Nanobody variants against PurS

The target is PurS, a subunit of phosphoribosylformylglycinamidine synthase, from Petrotogaceae. The site spans a helix, a neighboring strand and adjoining loops, with many acidic side chains among aromatic and aliphatic ones.

Target sequence: MITEGEKIFNFEIKVKLKEGILDPQGNATLKVLKRLNFSVEEVRFGKSVNLKIKEENFEKAKQKAEQIAYEVLSNPVLEDYEIMELDEE

Starting nanobody: QVQLQESGGGLVQAGGSLRLSCAASGYTGTPSPMAWYRQAPGKEREFVAAIFEIGNTKYADSVKGRFTISRDNAKNTVYLQMNSLKPEDTAVYYCAAKVFESRRTVEYWGQGTQVTVSS

This is the structural model for those sequences.
Amino acid sequence: MITEGEKIFNFEIKVKLKEGILDPQGNATLKVLKRLNFSVEEVRFGKSVNLKIKEENFEKAKQKAEQIAYEVLSNPVLEDYEIMELDEE
Amino acid sequence: QVQLQESGGGLVQAGGSLRLSCAASGYTGTPSPMAWYRQAPGKEREFVAAIFEIGNTKYADSVKGRFTISRDNAKNTVYLQMNSLKPEDTAVYYCAAKVFESRRTVEYWGQGTQVTVSS
Repeated sequence: MITEGEKIFNFEIKVKLKEGILDPQGNATLKVLKRLNFSVEEVRFGKSVNLKIKEENFEKAKQKAEQIAYEVLSNPVLEDYEIMELDEE
Repeated sequence: QVQLQESGGGLVQAGGSLRLSCAASGYTGTPSPMAWYRQAPGKEREFVAAIFEIGNTKYADSVKGRFTISRDNAKNTVYLQMNSLKPEDTAVYYCAAKVFESRRTVEYWGQGTQVTVSS
């Protein structure tokens, strides 16, 4: 339940491997695609996570999304993330 | 339009200390996180430390206990206090900052500052 003064904020957090980091699933998938005669040169996997965050305002919601992206959804040694604000629906 | 300017690099003897600064300009909000990375010759760029707007910090294991990241609330400036420096700390140190622009995260990088630790 949303209390008075709290709102729902929607974010998409995209997480991907940094350049130069090995992606074994990507490499395996590339081999399959080449065997099937697709002209594909590289396959890199990532993940997209949609969050609904309950907070008082956008700045607090954004801070929470940043913390989740950095501490939970990504490994800062191997991965980068991008946070996008999504429209209400 | 966001610009990051590192300073404070130089030559220092092993066991010594340096303090790096990174000032962010061209952004009216608070970048979060602001972070330091380093790259030694022939090696991949590696994470060193980060500080978030809410004040929490993260460190690479190789620098824990020796380096301290901090920020000046008024200036969008972060500092990296580097103590007990080792020759292995020799690298170009880069400042990076994430800002929220046009409803998405954008990452900006400085040009780097050289730190050289002599034995």

All structures and binding outcomes here are computed, and none has been measured. Numbering is sequential along each chain and follows no antibody scheme. Each round alters the template, the best design so far, and is compared with it. Changed residues are always the binder's, and their contact partners the target's.

1. Histidine goes in place of Ser32, tryptophan in place of Lys58 and glutamate in place of Lys98. Ser32 (CDR1) grazes Glu66, Lys58 (CDR2) rests on Tyr70, and Lys98 (CDR3) lies against Tyr81 and hydrogen-bonds to its backbone. The variant ranks worse. It cannot be docked reliably, so no contacts explain the result, though glutamate plausibly suits this acidic surface poorly.

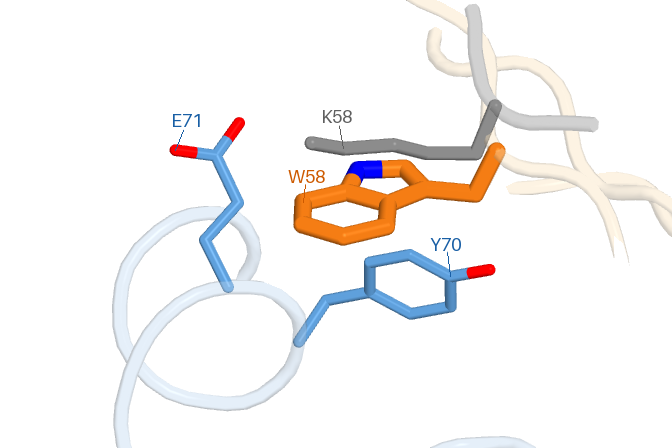
Tryptophan in place of Lys58 near target Tyr70 and Glu71, with the old side chain gray, the new one orange and the target's residues blue. Dashes in these pictures mark polar contacts in a single prediction; the text follows the consensus of the predictions, so the two can differ.

2. This round puts phenylalanine in place of Pro33, isoleucine in place of Phe52 and isoleucine in place of Lys98. Pro33 (CDR1) brushes Tyr81, Phe52 (CDR2) leans on Tyr70, and Lys98 bonds to Tyr81. The calculation disfavors the set. No dependable binding geometry emerges, and the changes cannot be judged separately.

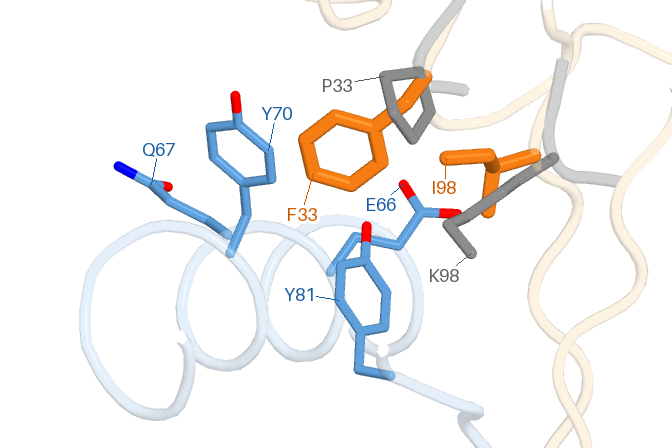
Isoleucine in place of Lys98 and phenylalanine in place of Pro33, overlaid on the template's pose near target Glu66, Gln67, Tyr70 and Tyr81.

3. Arginine goes in place of Glu53 (CDR2) and tryptophan in place of Phe100 (CDR3). Glu53 hydrogen-bonds to Gln63 but lies near the like-charged Glu59, while Phe100 contacts Phe58, Lys62, Ile83 and Glu85. The pair is predicted to boost binding and becomes the template. Arg53 rests on Gln63 and forms a salt bridge with Glu66. Trp100 fits against Phe11, Lys62 and Ile83 and hydrogen-bonds to Glu66, which a phenylalanine ring cannot do. Either change could account for the gain.

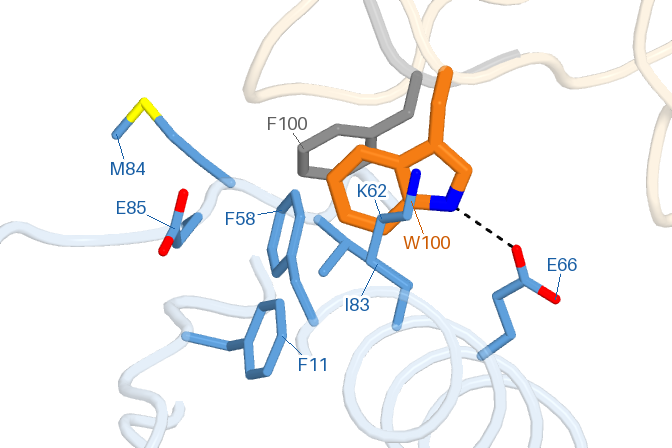
Tryptophan in place of Phe100 among target Phe11, Phe58, Lys62, Glu66 and Ile83.

4. CDR3 receives tyrosine in place of Trp100, tyrosine in place of Arg103 and histidine in place of Thr105. Trp100 spans Lys62 and Ile83. Arg103 and Thr105 pair backbone to backbone with Glu85 and Ile83 respectively, and Arg103 forms salt bridges with Glu85 and Asp87. The combination is predicted to be severely damaging. Its placement is uncertain, perhaps because so much of the loop's hold on the strand is disturbed together.

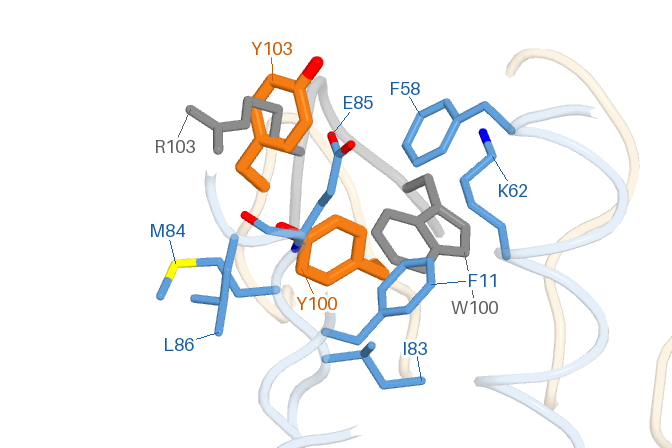
Tyrosines in place of Arg103 and Trp100, overlaid on the template's pose near target Phe11, Lys62, Ile83 and Glu85.

5. The only change is valine in place of Lys98, the partner of Tyr81. The variant ranks far worse and has no reliable docked structure. A short, branched side chain probably cannot supply lysine's reach, charge or hydrogen bond to the target backbone.

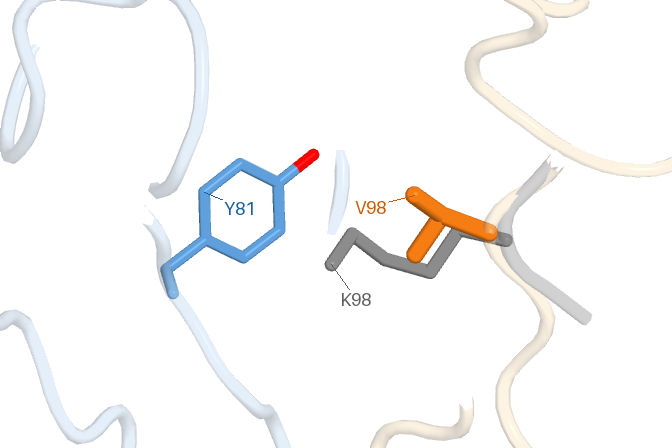
Valine in place of Lys98, overlaid on the template's pose beside target Tyr81.

6. Methionine in place of Lys98 comes with aspartate in place of Thr105, altering the residues that bond to Tyr81 and Ile83. The pair is strongly disfavored by the calculation, which leaves the binding geometry unresolved. Methionine has length without a charged tip, and aspartate brings negative charge to an acidic strand, so both may contribute.

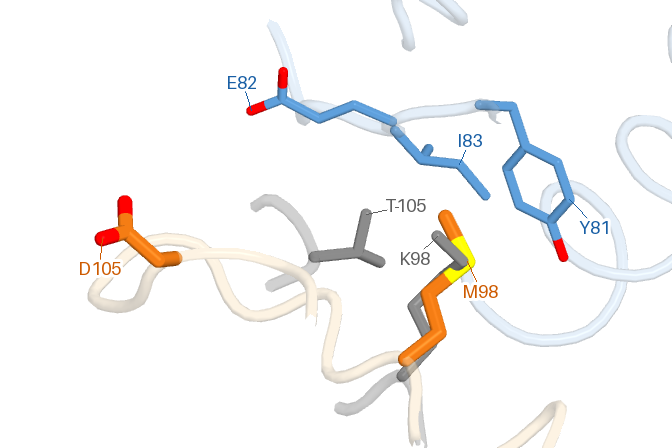
Aspartate in place of Thr105 and methionine in place of Lys98, overlaid on the template's pose along target Tyr81, Glu82 and Ile83.

7. Tyrosine goes in place of Ile54 (CDR2), which only skims Tyr70, and leucine in place of Arg103, which pairs with Glu85 and Asp87. Together they are predicted to diminish binding sharply. The new contacts are unknown, but leucine cannot form arginine's salt bridges, a likely cost.

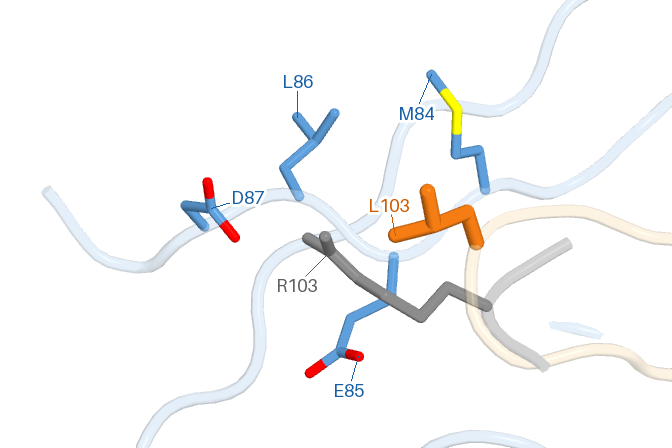
Leucine in place of Arg103, overlaid on the template's pose near target Met84, Glu85, Leu86 and Asp87.

8. This round has tyrosine in place of Lys98, which bonds to Tyr81, and tyrosine in place of Glu107 (CDR3), which sits near the like-charged Asp80. It ranks far worse. Tyr98 keeps both the packing and the hydrogen bond to Tyr81, while Tyr107 hardly reaches Asp80. Binder Ser32 gains a bond to Glu66, but binder Asn56 loses one to Tyr70, and some packing elsewhere goes. The positive charge at position 98 may matter beyond its hydrogen bond.

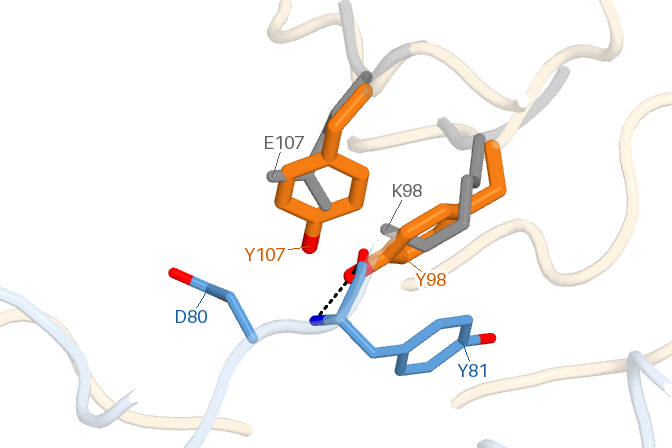
Tyrosines in place of Lys98 and Glu107 beside target Asp80 and Tyr81.

9. The changes are leucine in place of Phe52, arginine in place of Lys98 and serine in place of Thr105, residues that contact Tyr70, Tyr81 and Ile83 respectively. The set is predicted to destabilize the complex. Leu52 meets Gln67, Tyr70 and Glu71, and Arg98 preserves lysine's contacts. Ser105 keeps the backbone pairing but lacks threonine's side-chain bond to Ile83, and binder Tyr37 lets go of Lys18. These losses may be responsible, though no change is isolated.

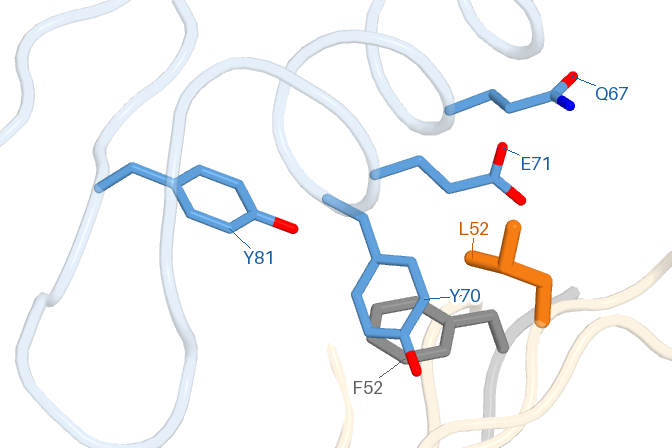
Leucine in place of Phe52 near target Gln67, Tyr70, Glu71 and Tyr81.

10. Serine goes in place of Arg53, which forms a salt bridge with Glu66, and leucine in place of Arg103, which does so with Glu85 and Asp87. The calculation heavily disfavors this variant. Ser53 scarcely meets Glu66, while Leu103 retains backbone pairing and packing with Glu85. Lost charge pairing is the likely cause.

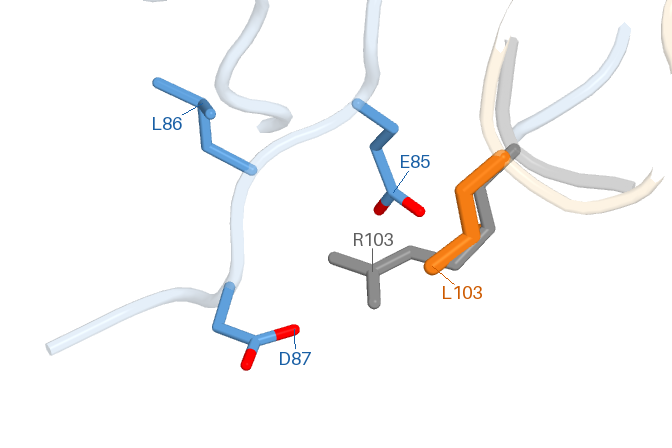
Leucine in place of Arg103 beside target Glu85, Leu86 and Asp87.

11. The single change is arginine in place of Lys58, which in this template lies against Pro76. It is predicted to be advantageous and is carried forward. Arg58 lies against the same proline, so the contacts do not explain the gain, although its broad, flat tip may fit the surface better.

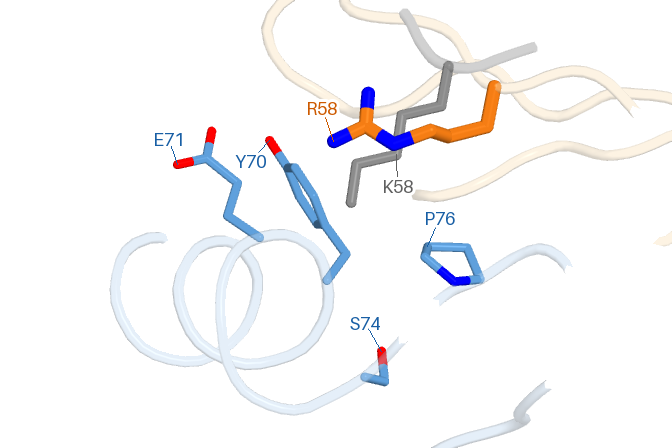
Arginine in place of Lys58 near target Tyr70, Glu71, Ser74 and Pro76.

12. Glutamate goes in place of Arg53, lysine in place of Arg58 and leucine in place of Lys98. The outgoing residues engage Glu66, Pro76 and Tyr81 respectively. The variant ranks far worse and cannot be placed with confidence. Leu98 is the main suspect, since the other changes restore residues present in the docked starting design.

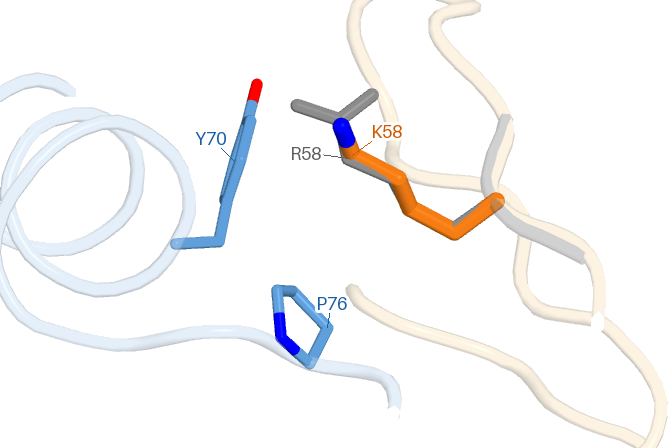
Lysine in place of Arg58, overlaid on the template's pose beside target Tyr70 and Pro76.

13. CDR2 receives leucine in place of Phe52, glutamate in place of Arg53 and alanine in place of Thr57. Phe52 touches Tyr70 and Pro76, Arg53 pairs with Glu66, and Thr57 has no consistent partner. The set is favored by the calculation and becomes the template. Leu52 nestles against Gln67 and Tyr70, Ala57 brushes Tyr70, and Glu53 faces the like-charged Glu66. Binder Pro33 and Ala50 gain contacts with Tyr70, and binder Phe47 shifts from Lys18 to Pro76. A closer fit around Tyr70 may outweigh the lost salt bridge, but no one change can be credited.

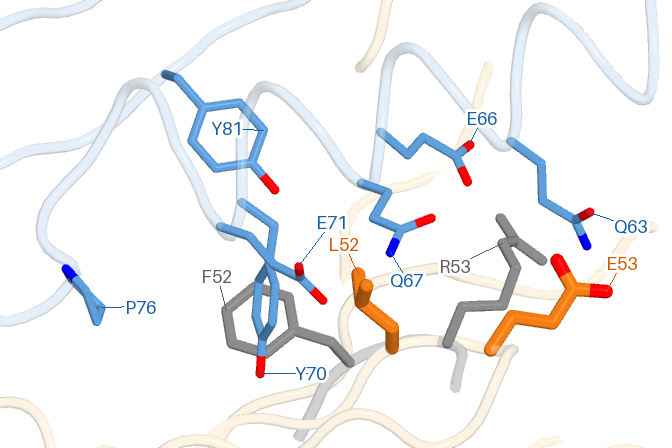
Leucine in place of Phe52 and glutamate in place of Arg53 near target Gln63, Glu66, Gln67, Tyr70 and Pro76.

14. Phenylalanine goes in place of Lys98, which still bonds to the Tyr81 backbone. The change is predicted to destabilize the complex greatly, and no trustworthy arrangement results. The ring has neither charge nor a hydrogen-bond donor, suggesting that hydrophobic bulk is insufficient here.

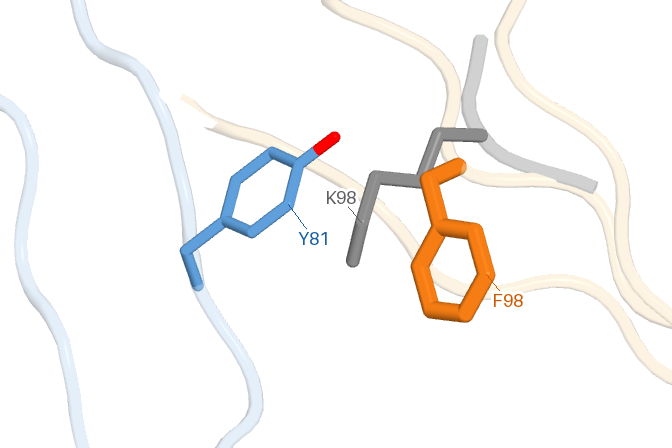
Phenylalanine in place of Lys98, overlaid on the template's pose beside target Tyr81.

15. This round puts methionine in place of Ala57, which grazes Tyr70, and leucine in place of Thr105, which bonds to Ile83. The pair is predicted to be highly damaging. Met57 remains peripheral, while Leu105 keeps the backbone pairing without the side-chain hydrogen bond. Binder Arg104 also loses its salt bridge with Glu82, which points to a poorer fit along the strand.

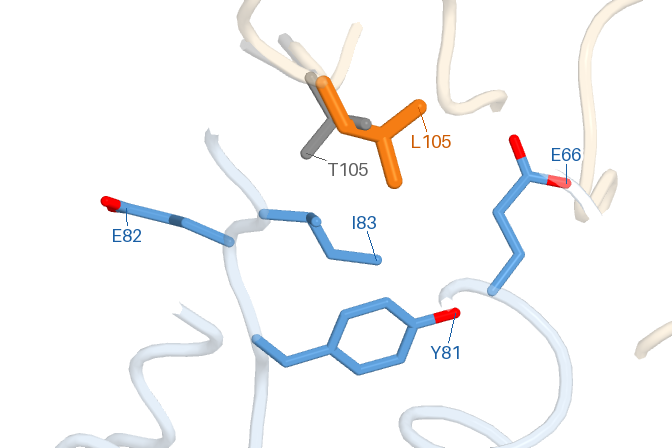
Leucine in place of Thr105 near target Glu66, Tyr81, Glu82 and Ile83.

16. Tryptophan goes in place of Ala57, at the edge of Tyr70, and tyrosine in place of Arg103, the partner of Glu85 and Asp87. The result ranks far worse. Trp57 finds no lasting contact, and binder Ala50 loses its backbone bond to Tyr70. Tyr103 lies on Met84 and keeps the backbone pairing, which probably cannot make up for the missing salt bridges.

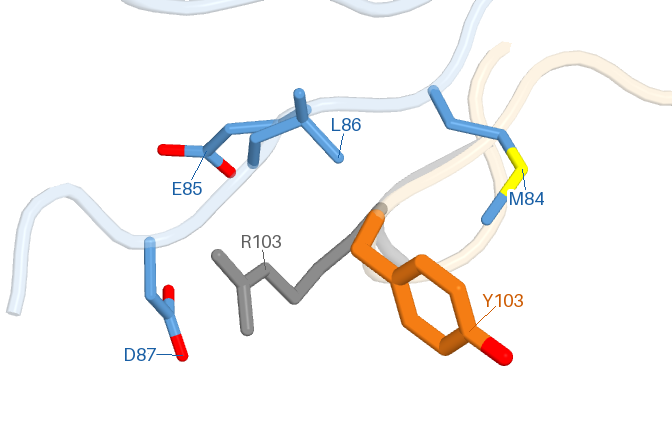
Tyrosine in place of Arg103 beside target Met84, Glu85, Leu86 and Asp87.

17. Glutamine in place of Leu52 accompanies glycine in place of Ala57. Leu52 sits against Gln67 and Tyr70, and Ala57 lightly touches Tyr70. The changes are predicted to diminish binding. Gln52 stays on Tyr70 and bonds to the Glu66 backbone, while Gly57 makes no regular contact. Binder Asn56 and Arg58 lose hydrogen bonds to the helix, possibly because glycine loosens the loop between them.

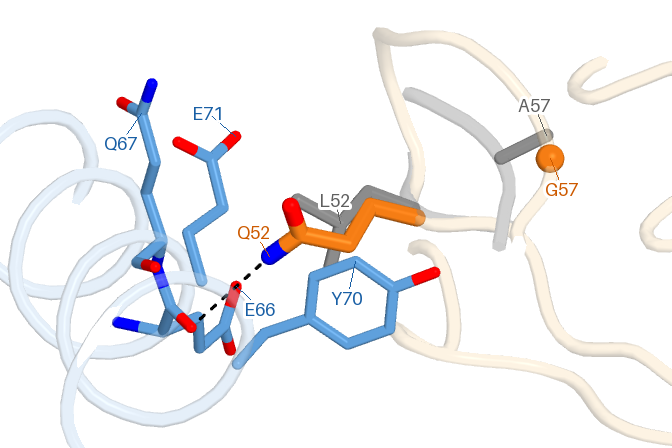
Glutamine in place of Leu52 and glycine in place of Ala57 near target Glu66, Gln67, Tyr70 and Glu71.

18. Histidine goes in place of Glu53, which lies near Glu66, and asparagine in place of Thr105, which bonds to Ile83. The pair is disfavored by the calculation. His53 removes the like-charge contact and rests on Gln63. Asn105 keeps the backbone pairing but lacks threonine's side-chain bond, plausibly the greater effect.

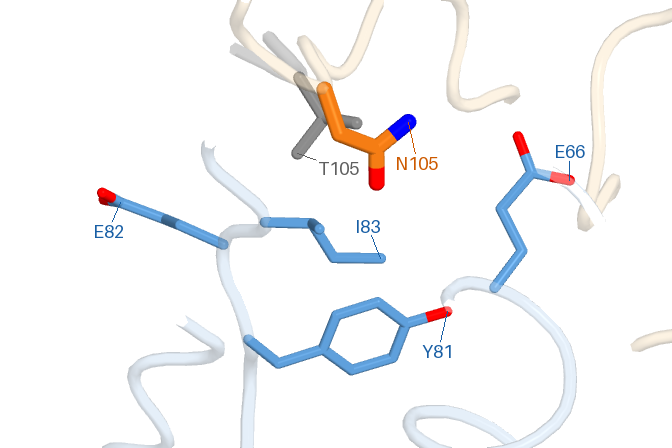
Asparagine in place of Thr105 near target Glu66, Tyr81, Glu82 and Ile83.

The best design is the template from round 13, which differs from the start by Leu52, Ala57, Arg58 and Trp100. It ranks far better than the start, and its interface is predicted with moderate confidence.

Final nanobody: QVQLQESGGGLVQAGGSLRLSCAASGYTGTPSPMAWYRQAPGKEREFVAAILEIGNARYADSVKGRFTISRDNAKNTVYLQMNSLKPEDTAVYYCAAKVWESRRTVEYWGQGTQVTVSS

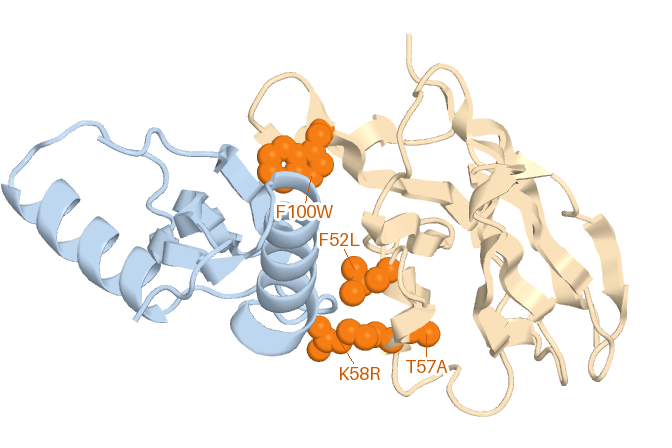
The whole final complex, with the target pale blue, the binder pale orange and side chains that differ from the start as orange spheres.

The predictions favor a CDR3 that pairs with the target's acidic strand and brings positive charge to it. Binder Lys98 has the clearest support: every variant replacing it ranks worse, even those that keep its contacts with target Tyr81. Binder Arg103 supplies salt bridges to Glu85 and Asp87, Thr105 a hydroxyl bond to the Ile83 backbone, and Trp100 a large ring that also bonds to Glu66, though evidence for these comes from combined changes.

In CDR2, the predictions favor a close fit around target Tyr70 and Pro76, with arginine at binder position 58 and, as part of a set, leucine at 52 and alanine at 57. Position 53 appears to accommodate either charge. They argue against replacing Lys98 or Thr105, removing the charge at 103, and, less certainly, placing glycine or a bulky side chain at 57.